Reshaping a nanobody against a MarR family regulator

The target was a bacterial DNA-binding transcriptional regulator of the MarR family. The site considered here spanned helices, strands and the loops between them.

Target sequence: MGKRMILPFNLLILKVFHAQKNRVRPAMAEIGLSPGQPKLLTFLALHGECLQKELAAACDIEPATISKLLNLLEENGLIARSDRAGDRRAVAVDLTEKGRRLYENEIRVRIEKINSDALRDFSEAEQQEFERYLRRMYRNLTGMPLD

Starting nanobody sequence: EVQLVESGGGLVQAGGSLRLFCAASGFGSYLGRVAWLRQAPGKRREWVADIRRDGSANYADSVKDRFTISRDNAKNTVSLQMNSLKPEDTAIYFCARVKSGAPSGDLGNDEYLDYWGQGTQVTVSS

Backbone model:
Amino acid sequence: MGKRMILPFNLLILKVFHAQKNRVRPAMAEIGLSPGQPKLLTFLALHGECLQKELAAACDIEPATISKLLNLLEENGLIARSDRAGDRRAVAVDLTEKGRRLYENEIRVRIEKINSDALRDFSEAEQQEFERYLRRMYRNLTGMPLD
Amino acid sequence: EVQLVESGGGLVQAGGSLRLFCAASGFGSYLGRVAWLRQAPGKRREWVADIRRDGSANYADSVKDRFTISRDNAKNTVSLQMNSLKPEDTAIYFCARVKSGAPSGDLGNDEYLDYWGQGTQVTVSS
């Protein structure tokens, strides 16, 4: 009988994260979204409009990269910016109605299906406990609760 | 845990001024666009003004040049300075967060608003 190796906790997290990412990436490509775009649209949908510099920081995106991503999203009518004069990093960024519909009808739906697949054979009680453990781990690592 | 609380309402004579405050908690650094709305007795709720995260503001025609909306992002507060008040400004005033993707202009439709405050009464006597 072969010996089973117990994965270190950090590798377990990494494996699960990559498995989820490998399901999400092609699902976003189906609706014409490139890397970086779904993250920006999702953040705006969940957290509301924010300054461009706040969005870049929250999504861990470099200033030049976020400017290019936002220009493309704006060109495609998915986001809008409130002021184009002066320092563009200080302007508000928000979804358009088209961007909100894309999130609600396409992005969120696909993510929820992937999440449902990932939680297959979890009981309701197991899902609740799993979420509670993940939130606790997040607080231990950051000092901040997840809402 | 997420809350908006209005204050500063009261009774004032026509031509007077009041300053309303909206204090936010539970939003962290991400309190976005905030609107002031009002509802007079027997009338539909109407949009008064809103302010974006960067401080840019929009106003209903009925209050333009009399009302000024402003925000302090460090304190998560929004205020509404109301000058040259008229009896028709009498209403309960509410602040609310504007959902992502809401249209510019008239925000009287509750579809685009969340995290409502309880409201503060403004009464303008003639």

All structures and binding effects described here were computed, and none was measured. Residues are numbered sequentially along each chain, not by an antibody scheme. Each trial mutated the incumbent, meaning the best nanobody so far, within its binding loops, CDR1 to CDR3.

Trial 1 combined Arg53 to His in CDR2 with Ser100 to Val in CDR3, and was predicted to be harmful. Neither the starting design nor the variant could be placed reliably on the target, so contacts offered no explanation.

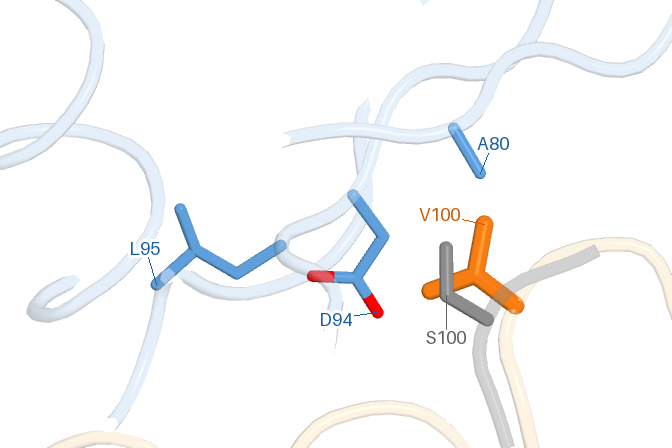
Ser100 to Val near target Ala80, Asp94 and Leu95, with the old binder laid onto the new pose (old side chain gray, new one orange, target residues blue). Only one of the repeated predictions is pictured each time, with dashes for its possible hydrogen bonds; the description keeps to bonds found in a majority of the models.

Trial 2, Lys99 to Gln in CDR3, was predicted to be helpful and gave a new incumbent. The nanobody now had a credible pose, in which Gln99 just grazed target Arg100. Removing a positive charge beside that arginine plausibly relieved repulsion.

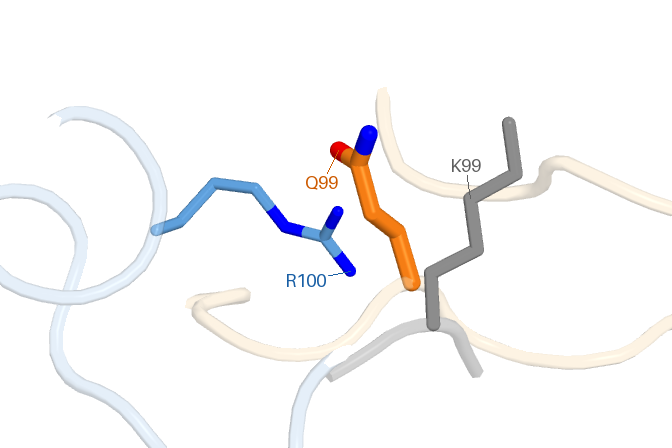
Lys99 to Gln beside target Arg100.

In trial 3, Arg53 to Thr was predicted to be harmful. The arginine had formed a salt bridge with target Glu54, lain against target Glu49, Cys50 and Leu51, and hydrogen-bonded to Glu49 through its backbone. With threonine the pose became uncertain, perhaps because a short, branched side chain could not cover that surface.

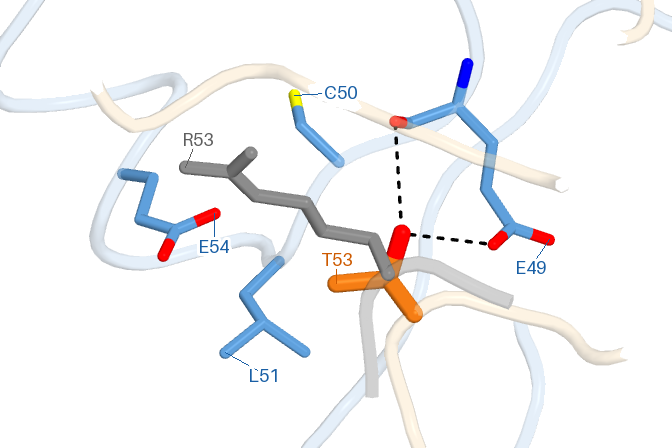
Arg53 to Thr with target Glu49, Cys50, Leu51 and Glu54.

Trial 4 changed Ser100 to Gly, a mutation predicted to be helpful and therefore kept. Serine had hydrogen-bonded to target Asp94 and the Leu44 backbone, and touched Leu95. In a shifted pose, glycine used its backbone to bond with the backbone of target Leu44 and Ala45 and with target Arg100. Losing the side chain probably let the loop approach more closely. Elsewhere some contacts were lost, while binder Arg52 gained a salt bridge with target Asp94 and binder Pro103 met target Glu97.

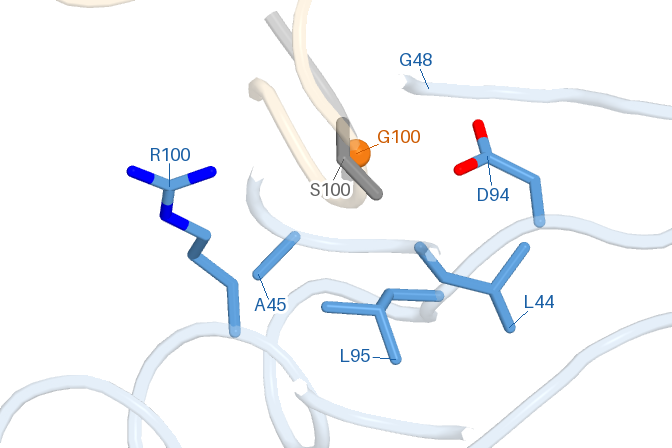
Ser100 to Gly among target Leu44, Ala45, Asp94, Leu95 and Arg100.

Arg52 to Tyr in CDR2, trial 5, was predicted to be very harmful. Arginine had formed salt bridges with target Glu49 and Asp94. A neutral ring cannot balance those acids, which may be why no reliable pose remained.

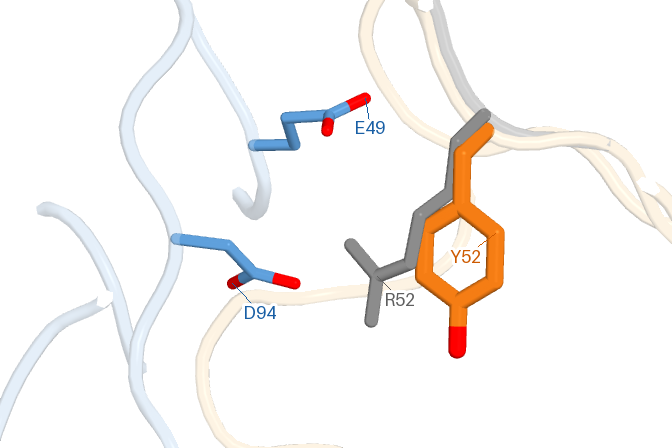
Arg52 to Tyr near target Glu49 and Asp94, with the variant laid onto the earlier pose.

Trial 6, Ala102 to Val in CDR3, was predicted to be helpful, and the incumbent took on the valine. Alanine had made no lasting contact, whereas valine brushed target Arg100. Extra nonpolar surface may have suited the arginine's hydrocarbon stem, though so light a touch explained little.

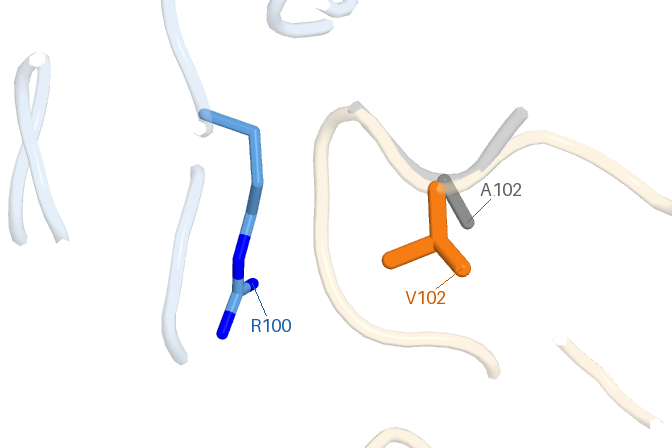
Ala102 to Val beside target Arg100.

In trial 7, Gly28 to Leu in CDR1 was predicted to be strongly harmful. Neither residue steadily touched the target, so direct contacts did not explain this. The pose shifted, bringing binder Tyr30 against target Cys50, and the loop may have depended on glycine's flexibility.

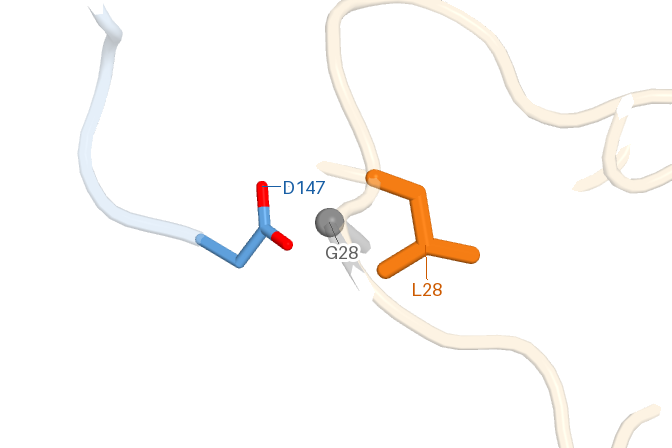
Gly28 to Leu near target Asp147, with the old binder laid onto the new pose.

Trial 8 changed Arg97 to Tyr in CDR3 and was predicted to be very harmful. Arginine had rested against target His47, but tyrosine found no steady partner. The rigid ring may have been unable to follow the flexible arginine's path.

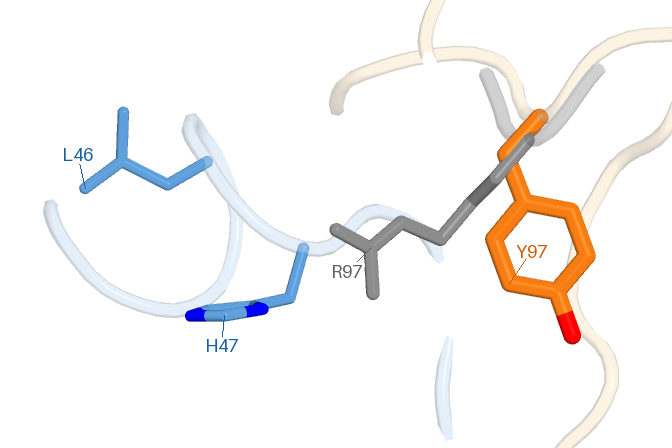
Arg97 to Tyr with target Leu46 and His47.

Gly100 to Ser, trial 9, was predicted to be severely harmful. Glycine's backbone bonds to target Leu44, Ala45 and Arg100 gave way to an uncertain pose. Serine had allowed a pose in an earlier design, so its effect depended on context, but both comparisons favored glycine.

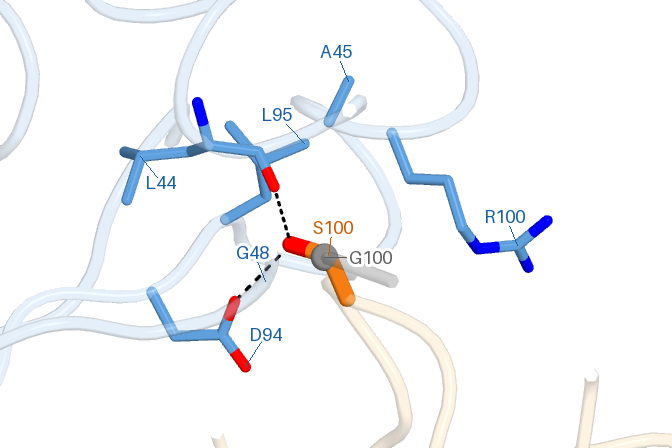
Gly100 to Ser among target Leu44, Ala45, Asp94, Leu95 and Arg100.

In trial 10, Tyr30 to Asp in CDR1 was predicted to be very harmful. Tyrosine had leaned on target Glu54, and the variant could not be placed with confidence. Replacing a broad ring with an acid beside a glutamate probably traded packing for repulsion.

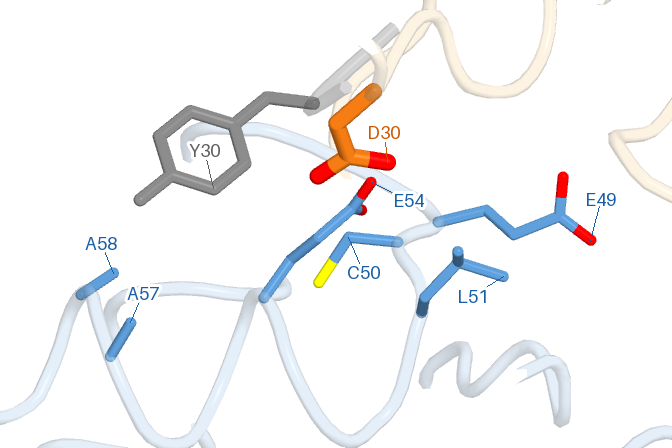
Tyr30 to Asp near target Glu49, Cys50, Leu51 and Glu54, with the variant laid onto the earlier pose.

Trial 11, Arg52 to Asn, was predicted to be strongly harmful. Without the salt bridges to target Glu49 and Asp94, no dependable pose emerged. Both a large aromatic and a small polar residue had now fared badly here, suggesting that arginine's charge and reach mattered.

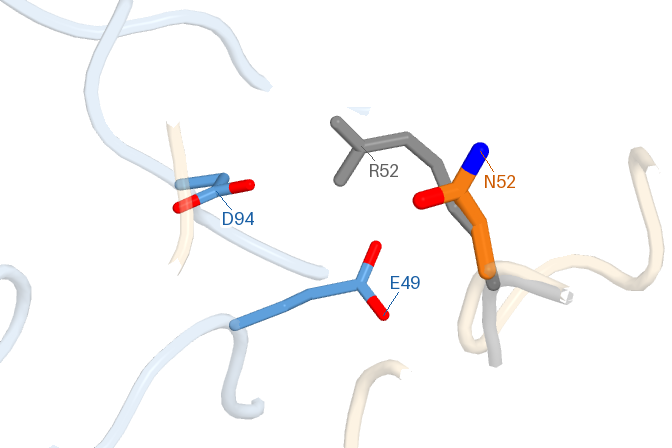
Arg52 to Asn near target Glu49 and Asp94, with the variant laid onto the earlier pose.

Trial 12 paired Glu111 to Tyr with Asp114 to Ala in CDR3. Together they were predicted to be helpful, and both entered the incumbent. Glu111 had sat near the like charge of target Glu104, whereas tyrosine packed against that residue and hydrogen-bonded to it. Position 114 only skimmed target Leu46, before and after. Binder Tyr30 and Arg97 gained contacts, while binder Arg53 lost its salt bridge. Relief of repulsion was a plausible cause, but neither mutation was tested alone.

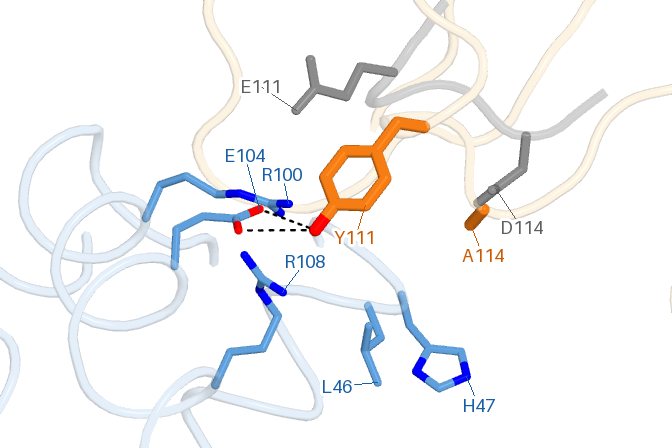
Glu111 to Tyr and Asp114 to Ala with target Leu46, His47, Arg100, Glu104 and Arg108.

Asp54 to Tyr in CDR2, trial 13, was predicted to be harmless but no real gain, so the incumbent stood. Aspartate had hardly reached target Ser82. Tyrosine spread over target Ser82, Asp83, Arg84 and Ala92 and bonded to the Ala90 backbone, so a larger interface did not ensure better predicted binding.

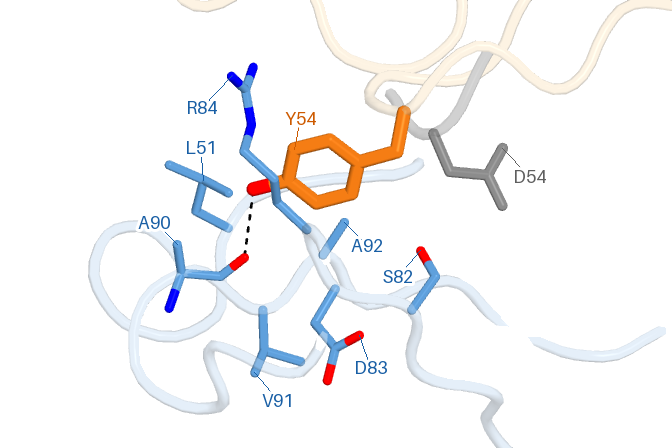
Asp54 to Tyr with target Ser82, Asp83, Arg84, Ala90 and Ala92.

In trial 14, Arg33 to Asn in CDR1 together with Tyr111 to Pro was predicted to be very harmful. Binder Arg33 had bonded through its backbone to target Glu49, and Tyr111 had engaged target Glu104. The variant had no trustworthy pose. Proline may have distorted CDR3, but either mutation could have been responsible.

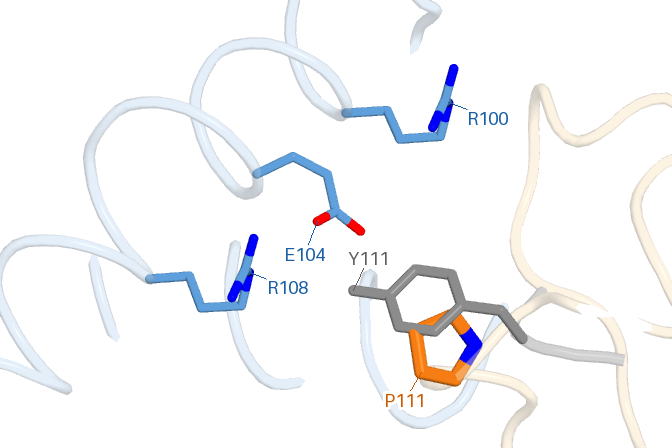
Tyr111 to Pro with target Arg100, Glu104 and Arg108.

Trial 15, Pro103 to Arg in CDR3, was predicted to be harmless, and the incumbent kept its proline. Both residues lay against target Glu97, and the added positive charge produced no salt bridge.

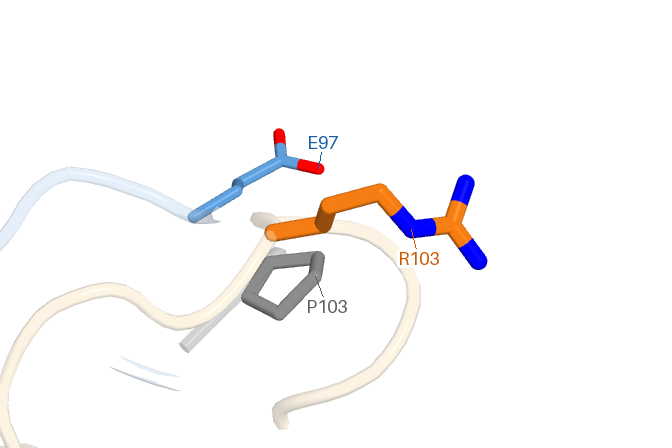
Pro103 to Arg beside target Glu97.

Trial 16 joined Arg53 to Tyr with Tyr111 to Leu, a pair predicted to be harmless and not adopted. Tyr53 preserved arginine's contacts with target Glu49, Leu51 and Ala92 and added target Arg84 and Ala90, while Leu111 lost hold of target Glu104. A gain may have offset a loss, or both may have mattered little.

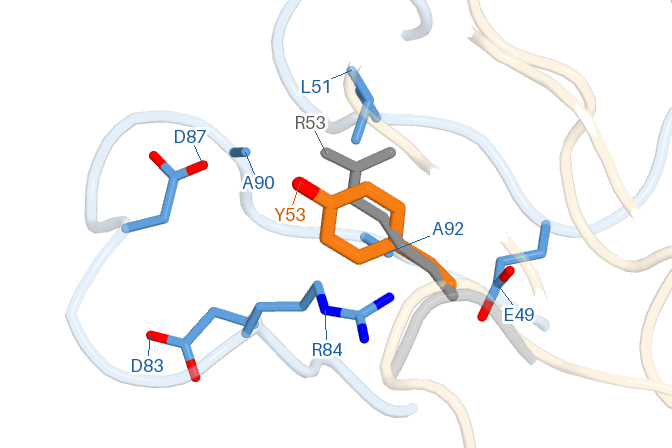
Arg53 to Tyr with target Glu49, Leu51, Arg84, Ala90 and Ala92.

In trial 17, Gly100 to Ala with Val102 to Ser was predicted to be severely harmful. Ala100 kept the bond to target Arg100 and touched target Leu95, but lost the backbone bonds to target Leu44 and Ala45. Valine had by now settled against target Arg100, which serine only grazed. The pose shifted and CDR1 contacts rearranged. Crowding at binder position 100 would fit the earlier serine results, although the mutations were not separated.

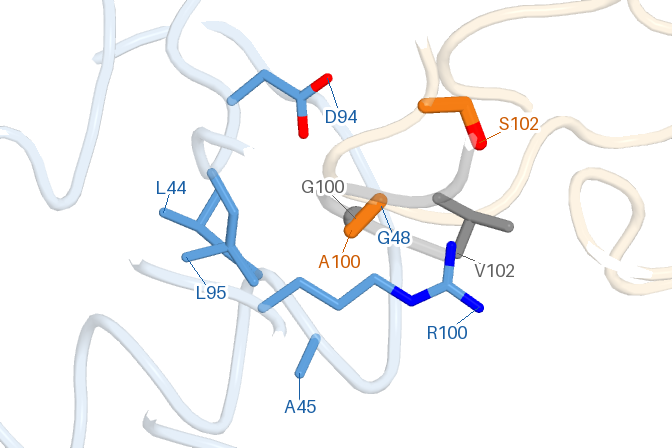
Gly100 to Ala and Val102 to Ser with target Leu44, Ala45, Leu95 and Arg100.

The best design overall came from trial 12 and carried Lys99 to Gln, Ser100 to Gly, Ala102 to Val, Glu111 to Tyr and Asp114 to Ala. It was predicted to bind far better than the start, with a confidently modelled interface.

Final nanobody sequence: EVQLVESGGGLVQAGGSLRLFCAASGFGSYLGRVAWLRQAPGKRREWVADIRRDGSANYADSVKDRFTISRDNAKNTVSLQMNSLKPEDTAIYFCARVQGGVPSGDLGNDYYLAYWGQGTQVTVSS

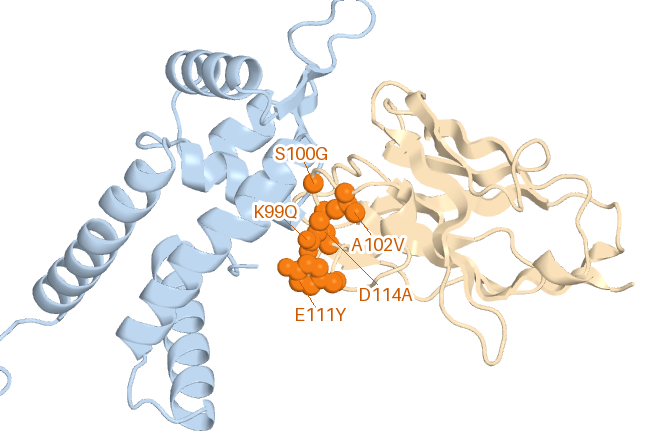
The whole final complex, with the target pale blue, the binder pale orange and side chains that differ from the start as orange spheres.

The predictions favored a CDR3 lying close to the target, with glycine at binder position 100 bonding to the backbone of target Leu44 and Ala45. Around target Arg100 they favored uncharged binder residues: Gln99 for hydrogen bonding, and Val102 and Tyr112 for packing. Binder Arg97 reached the backbone of target His47 and Glu49, and binder Tyr111 suited target Glu104, though it was not shown to be essential. In the other loops, the favored residues were a positive Arg52 facing target Asp94, a large side chain at position 53 over target Leu51, and an aromatic Tyr30 beside target Glu54.

The predictions argued against placing like charges opposite target Glu54, Arg100 or Glu104, replacing binder Arg52 or Arg97, and adding side chains at binder Gly28 or Gly100. Binder positions 54 and 103 tolerated the mutations tried, but extra bulk or charge there brought no predicted benefit.